Student: The target is a cupin domain-containing protein from Alphaproteobacteria: MTMADEGGGSSTTVLLKATSSWNDLKYTSYPAGQPELTTVRMTIPANSKLNWHKHLMPNTAYIVSGELTIEERDTGRKATYHAGQSLAESVDNVHRGATGKEPVVVIVTYAGVQGQPLSVPVHD

The starting nanobody is: EVQLVESGGRLVRTGGSLRLSCAASGFTVSKAFMGWFRQAPGKEREVVAAIQPGGGYKWHADSVKGRFTISRDNAKNTVYLQMNSLKPEDTAVYYCAATRTDIWEPGDPFYWGQGTQVTVSS

Co-folded model of the target and the binder:
Amino acid sequence: MTMADEGGGSSTTVLLKATSSWNDLKYTSYPAGQPELTTVRMTIPANSKLNWHKHLMPNTAYIVSGELTIEERDTGRKATYHAGQSLAESVDNVHRGATGKEPVVVIVTYAGVQGQPLSVPVHD
Amino acid sequence: EVQLVESGGRLVRTGGSLRLSCAASGFTVSKAFMGWFRQAPGKEREVVAAIQPGGGYKWHADSVKGRFTISRDNAKNTVYLQMNSLKPEDTAVYYCAATRTDIWEPGDPFYWGQGTQVTVSS
């Protein structure tokens, strides 16, 4: 508990603080090279499954609206996130997102390197 | 219709060089995120190089950095992978890949070539 007041009504809530992804894969280091942060707003239609893919850099997602389920390909492990929640996504690990009856809007921030692909498709 | 046709894969000795080509049709390579992937037997397909649309900023995976160079010839609508200082671990089928959008995100369709075999002998 802090004694410092935030005067005038400001407040802070931690949504995510993680050294491992949602599926317990530890982050090692940020990629080497010229840092390039990228934030995207992604709208995923209802009743959809995105393609299997992986990322080469740490990234976080914040669910703006709807319900997003993340699935790890190799284990079948799943986790479901609702509006107002954040998640830490895995690096170099194949996963996908899926939606139910409602569309999803999600904000994703990637801590990458200039020129690096934000996601890498996986061909099976 | 989108097509990607790789060529140039062959058998080379360790330390040798090879240039792969990817001729594209059905879209403009300078407006697409283009990449080279490889898949060795029993391994997952991995990205080794990418080139962004527009200004053409290049990225190379650590395993090939300094040895491989992606490039693009807009007049020929073709992407290249120059491979130098080849090692036996570079043996793989090499695939050209593209997305037609100006970003590379999980919801976008990816297009793949049929691949070209590179074999590096001791």

Tutor: All structures and binding outcomes here are computed predictions, and none has been checked by experiment.

Student: Numbering each chain sequentially, what does Glu105Tyr in the binder's CDR3 do?

Tutor: It is predicted to improve binding. Glu105 only grazes the target's Met42 and Ser119, whereas tyrosine rests against Val40 and Met42. That nonpolar patch of strand probably suits a ring better than a charge. Next door, binder Trp104 trades its contact with target Pro117 and a backbone hydrogen bond to Ser119 for packing against His53, Ser119 and Val120. This design becomes the current lead.

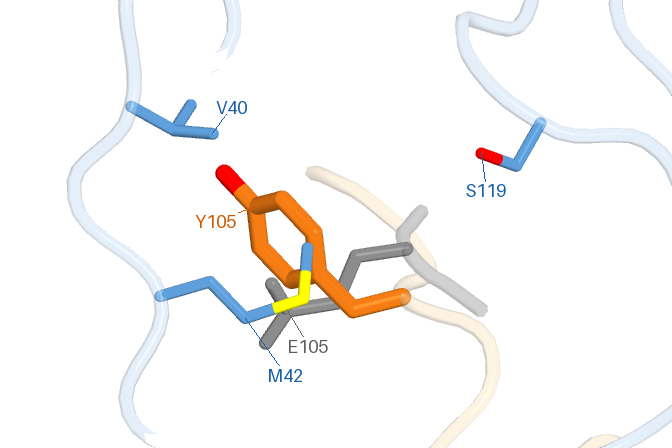
Glu105Tyr near target Val40, Met42 and Ser119, with the old side chain gray, the new one orange and target residues blue. Each close-up shows one of several predicted models, with close polar atoms joined by dashes; only those that persist from model to model count as bonds in the text.

Student: What about Trp59Tyr in CDR2 together with Asp108Leu in CDR3?

Tutor: Computed binding goes down sharply, so neither is kept. Trp59 covers the target's Leu56, Gly115, Gln116 and Pro117, and the smaller tyrosine misses Gly115. Residue 108 hardly meets target Asn51 in either form, but binder Pro106 loses its backbone hydrogen bonding to that residue. Either substitution could contribute to the drop.

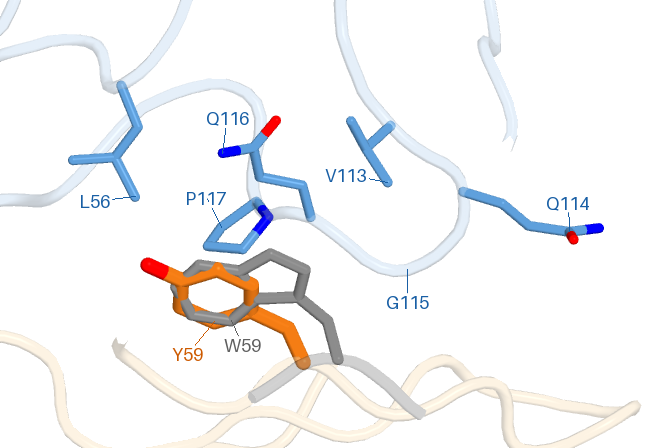
Trp59Tyr beside target Leu56 and the stretch from Val113 to Pro117.

Student: How does Trp59Gly fare on its own?

Tutor: It is predicted to be strongly deleterious and is dropped. Glycine removes the ring system that lies across target Leu56 and Gly115 to Pro117, and the binder can no longer be placed reliably. There are no new contacts to interpret, but the result suggests that tryptophan's broad face anchors the complex.

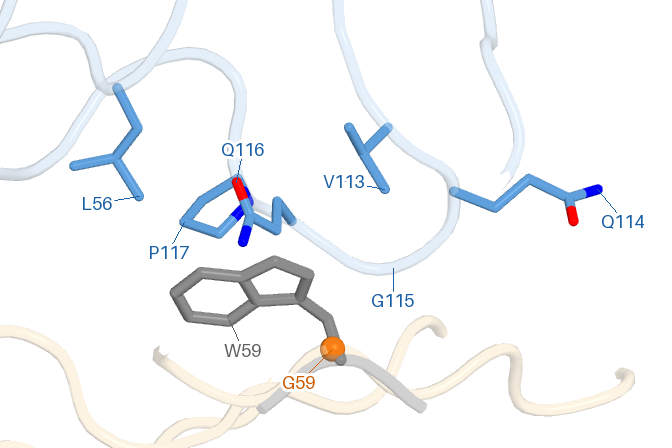
Trp59Gly with target Leu56, Gly115, Gln116 and Pro117.

Student: And Trp104Phe, in CDR3?

Tutor: This substitution is predicted to impair binding. Trp104 sits against the target's His53, Ser119, Val120 and Pro121, while phenylalanine only brushes Ser119. In this setting, the smaller ring seems to give up packing with nothing in return. The current lead is unchanged.

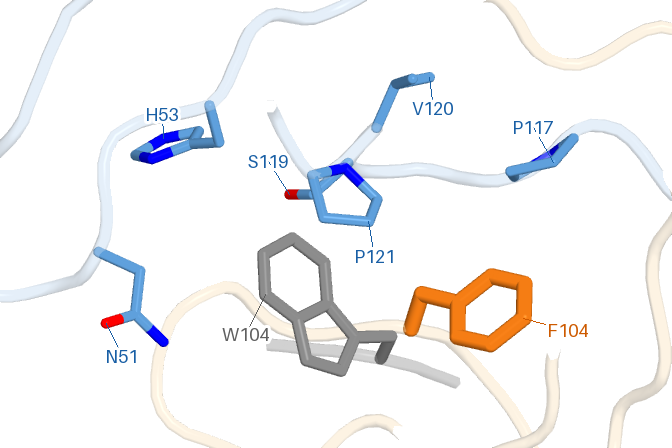
Trp104Phe among target His53, Ser119, Val120 and Pro121.

Student: What happens with Phe110Tyr in the same loop?

Tutor: Computed binding goes down, so Phe110 stays. Both rings lie against target Pro121, and that contact does not explain the difference. Elsewhere, binder Trp104 loses contact with target Val120, and binder Pro106 loses a backbone hydrogen bond with target Asn51. The added hydroxyl may disturb how CDR3 settles.

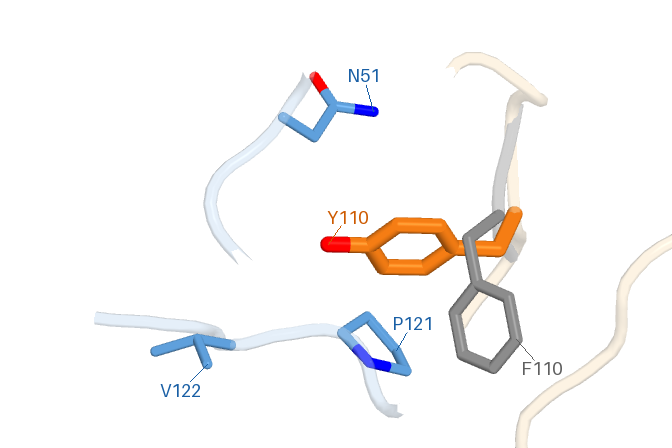
Phe110Tyr near target Asn51, Pro121 and Val122.

Student: What does Ile103Asn, also in CDR3, bring?

Tutor: It is predicted to be beneficial and joins Tyr105 in the current lead. Isoleucine simply leans on target Leu118. Asparagine keeps that contact, adds Pro117, and hydrogen-bonds to the backbone of Gln116 and Leu118. Even a nonpolar residue has polar backbone groups, and the amide probably helps by pairing with them as a hydrocarbon cannot. Binder Tyr105 also reaches target Leu118, although binder Pro106 gives up its hydrogen bonding to target Asn51.

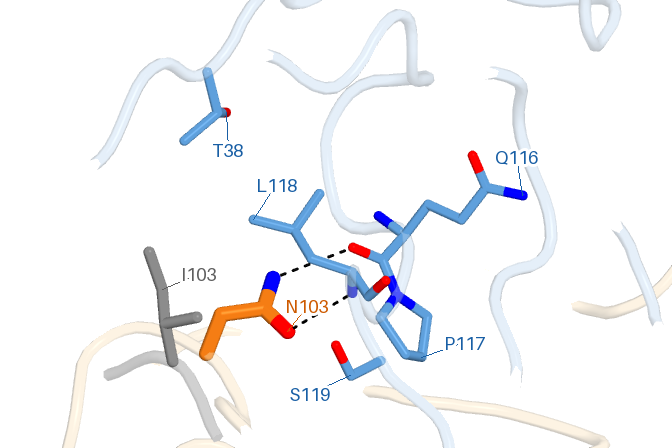
Ile103Asn alongside target Gln116, Pro117 and Leu118.

Student: How about Tyr57Ser in CDR2?

Tutor: That is predicted to be neutral, and Tyr57 is retained. The tyrosine rests on target Gln114, while serine both touches it and forms a hydrogen bond. A large ring appears unnecessary here, yet the new bond brings no clear advantage.

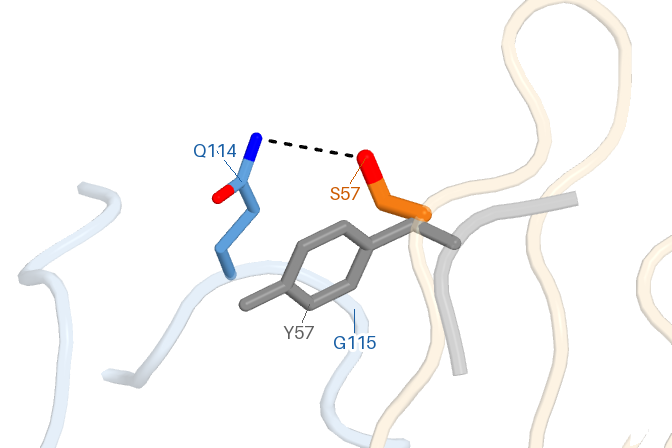
Tyr57Ser next to target Gln114 and Gly115.

Student: What comes of combining Trp59Ser with Asn103Leu?

Tutor: The pair is predicted to impair binding severely and is discarded. No trustworthy arrangement of the complex emerges, so the new contacts are unknown. Serine lacks the surface that Trp59 spreads over target Leu56 and Gly115 to Pro117, and leucine's side chain cannot hydrogen-bond to the target backbone as asparagine does. Both are plausible causes, which this round cannot separate.

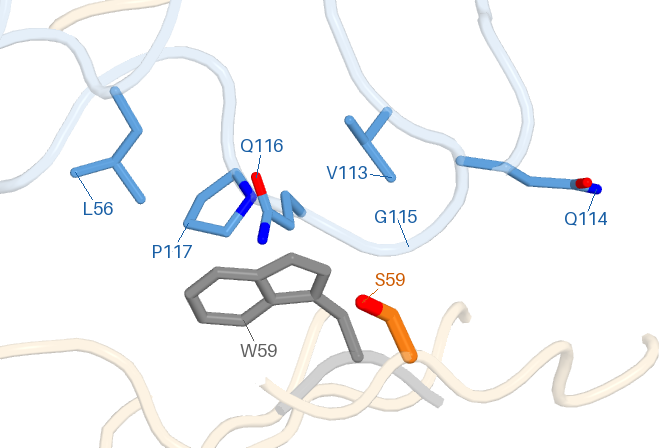
Trp59Ser with target Leu56 and residues Val113 to Pro117.

Student: And Ala50Leu with Trp59Ser, both in CDR2?

Tutor: Computed binding falls steeply, and the current lead stands. Ala50 touches target Pro117, whereas leucine meets Val120 instead. Ser59 holds none of tryptophan's contacts. Binder Phe37 also comes away from target Pro121, and binder Asn103 loses its hydrogen bond to target Gln116 and its contact with Pro117. This fits an anchoring role for Trp59, though extra bulk at position 50 may also shift the binder.

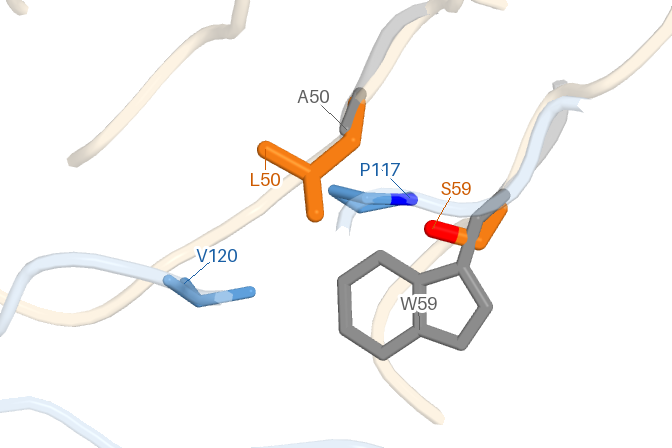
Trp59Ser and Ala50Leu near target Pro117 and Val120, with the old binder overlaid on the new pose.

Student: What if Tyr57Leu and Tyr105Leu are made together?

Tutor: They are predicted to be deleterious, so both tyrosines stay. Leu57 keeps contact with target Gln114 and adds Gly115. Leu105 retains target Leu118 but no longer reaches Val40 or Met42, and binder Asn103 again loses its links to target Gln116 and Pro117. Since position 57 tolerates serine, the shorter reach at 105 is the likelier cause, though it is not tested alone.

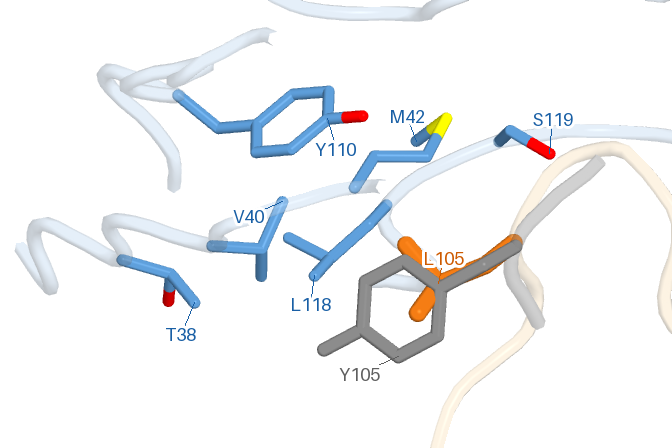
Tyr105Leu facing target Val40, Met42 and Leu118.

Student: What is the result of Gln52Arg in CDR2 plus Trp104Phe?

Tutor: Computed binding goes up, and both enter the current lead. Gln52 touches target Gly115, while the longer, positively charged arginine forms a salt bridge with Glu36. Phe104 gives up tryptophan's packing against target Asn51, His53 and Ser119 to Pro121, but makes backbone hydrogen bonds with Ser119. Binder Pro106 loses contact with target Leu50.

Student: How does that square with the earlier Trp104Phe round?

Tutor: The salt bridge may outweigh the lost packing, or phenylalanine may sit better now that Asn103 is its neighbor. Arg52 is never tried alone, so the predicted gain belongs to the pair.

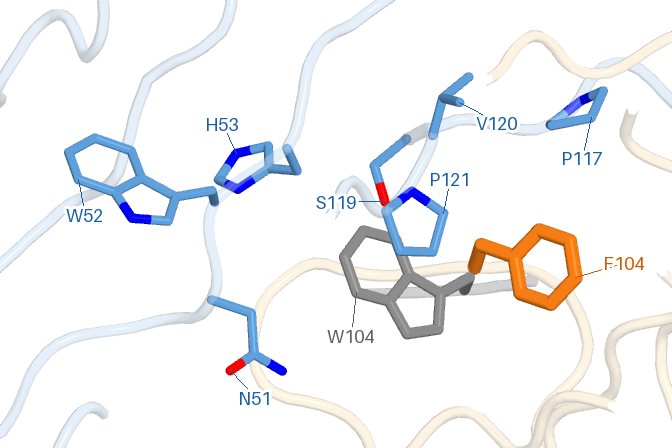
Trp104Phe with target Asn51, His53 and Ser119 to Pro121.

Student: What does Pro106Tyr do in CDR3?

Tutor: Computed binding stays about level, so proline remains. Pro106 lies against the target's His53 and Ser119. Tyrosine contacts Met42, Leu50 and His53, and hydrogen-bonds to His53 and the backbone of Asn51 and Gly97. Meanwhile, binder Phe104 gains target Pro117 but loses a hydrogen bond to Ser119. Perhaps losing proline's rigidity offsets the added contacts.

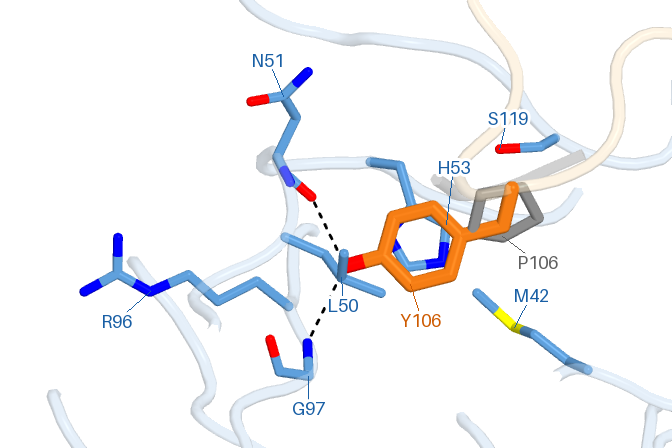
Pro106Tyr among target Met42, Leu50, Asn51, His53 and Gly97.

Student: And Tyr105Ser with Gly107Tyr, on either side of that proline?

Tutor: This combination is predicted to be highly deleterious and is not kept. Tyr105 lies on target Val40 and Leu118, but serine finds no lasting contact. Gly107 only skims target Leu50, while tyrosine there presses against Met42, Ile44 and Leu50. Binder Phe104 gains target Pro117, and binder Pro106 gains a hydrogen bond to target Asn51. However, binder Val47 and Asn103 both lose target Pro117, and Asn103 loses its bond to target Gln116. A ring at 107 apparently cannot stand in for one at 105, and replacing a flexible glycine may carry its own cost.

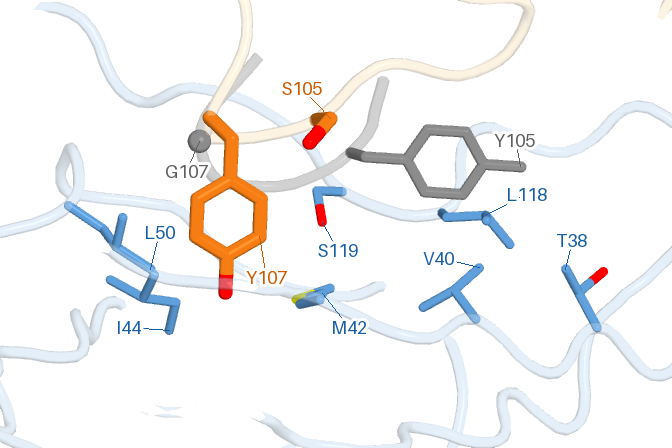
Tyr105Ser and Gly107Tyr with target Val40, Met42, Ile44, Leu50 and Leu118.

Student: What about Gly54Ser in CDR2?

Tutor: It is predicted to be neutral, and glycine stays. Neither residue makes steady contact with the target, which probably explains the indifference. Binder Val47 loses contact with target Val120 at no evident cost.

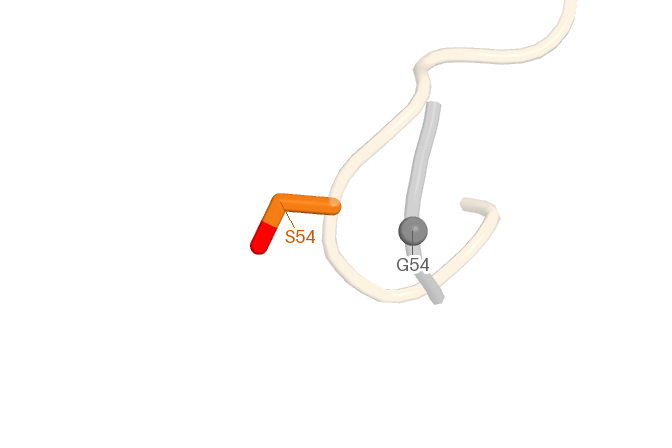
Gly54Ser, with no target residue near enough to draw.

Student: How does Tyr57Asn compare with the current lead?

Tutor: There is little change in computed binding, so it is not adopted. Tyr57 at this stage hydrogen-bonds to target Gln114 and rests against it and Gly115. Asparagine scarcely reaches Gln114, and binder Phe37 loses target Val120. As with serine, the inference is that position 57 contributes little.

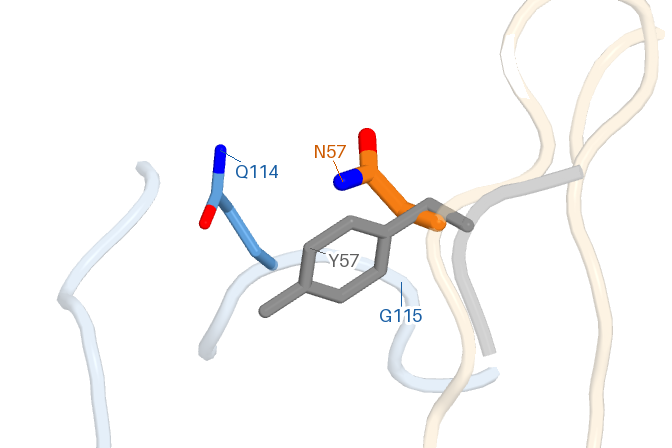
Tyr57Asn beside target Gln114 and Gly115.

Student: Which design comes out best overall?

Tutor: The one carrying Gln52Arg, Ile103Asn, Trp104Phe and Glu105Tyr. It is predicted to bind far better than the starting nanobody, and its interface is modelled with confidence.

Its sequence is: EVQLVESGGRLVRTGGSLRLSCAASGFTVSKAFMGWFRQAPGKEREVVAAIRPGGGYKWHADSVKGRFTISRDNAKNTVYLQMNSLKPEDTAVYYCAATRTDNFYPGDPFYWGQGTQVTVSS

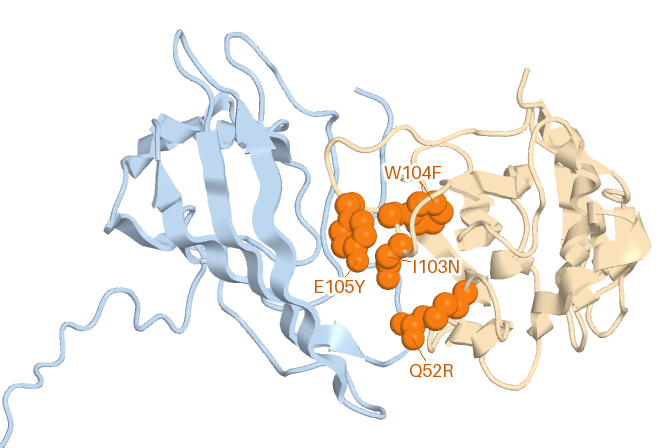
The whole final complex, with the target pale blue, the binder pale orange and side chains that differ from the start as orange spheres.

Student: So what does this target want from a binder?

Tutor: The predictions favor a binder that grips the target loop from Gln114 to Pro121 through both packing and backbone hydrogen bonds. On the binder, that means a broad tryptophan at 59, an asparagine at 103 to pair with the loop's backbone, and a tyrosine at 105 to reach target Val40 and Leu118. Arginine at 52, facing target Glu36, is favored in combination with phenylalanine at 104. Binder Phe110 is preferred over tyrosine against target Pro121. The framework's Phe37, Val47 and Trp112 also line the loop, and its Glu44 pairs with target Arg73, though none of these is varied.

Binder positions 54, 57 and 106 accept the replacements tried without clear gain. The predictions argue most strongly against shrinking Trp59. They also disfavor shrinking Trp104 alone in the background tried, and the combinations that remove the amide at 103 or the ring at 105. Above all, they favor preserving the hold on the target loop over collecting extra contacts nearby.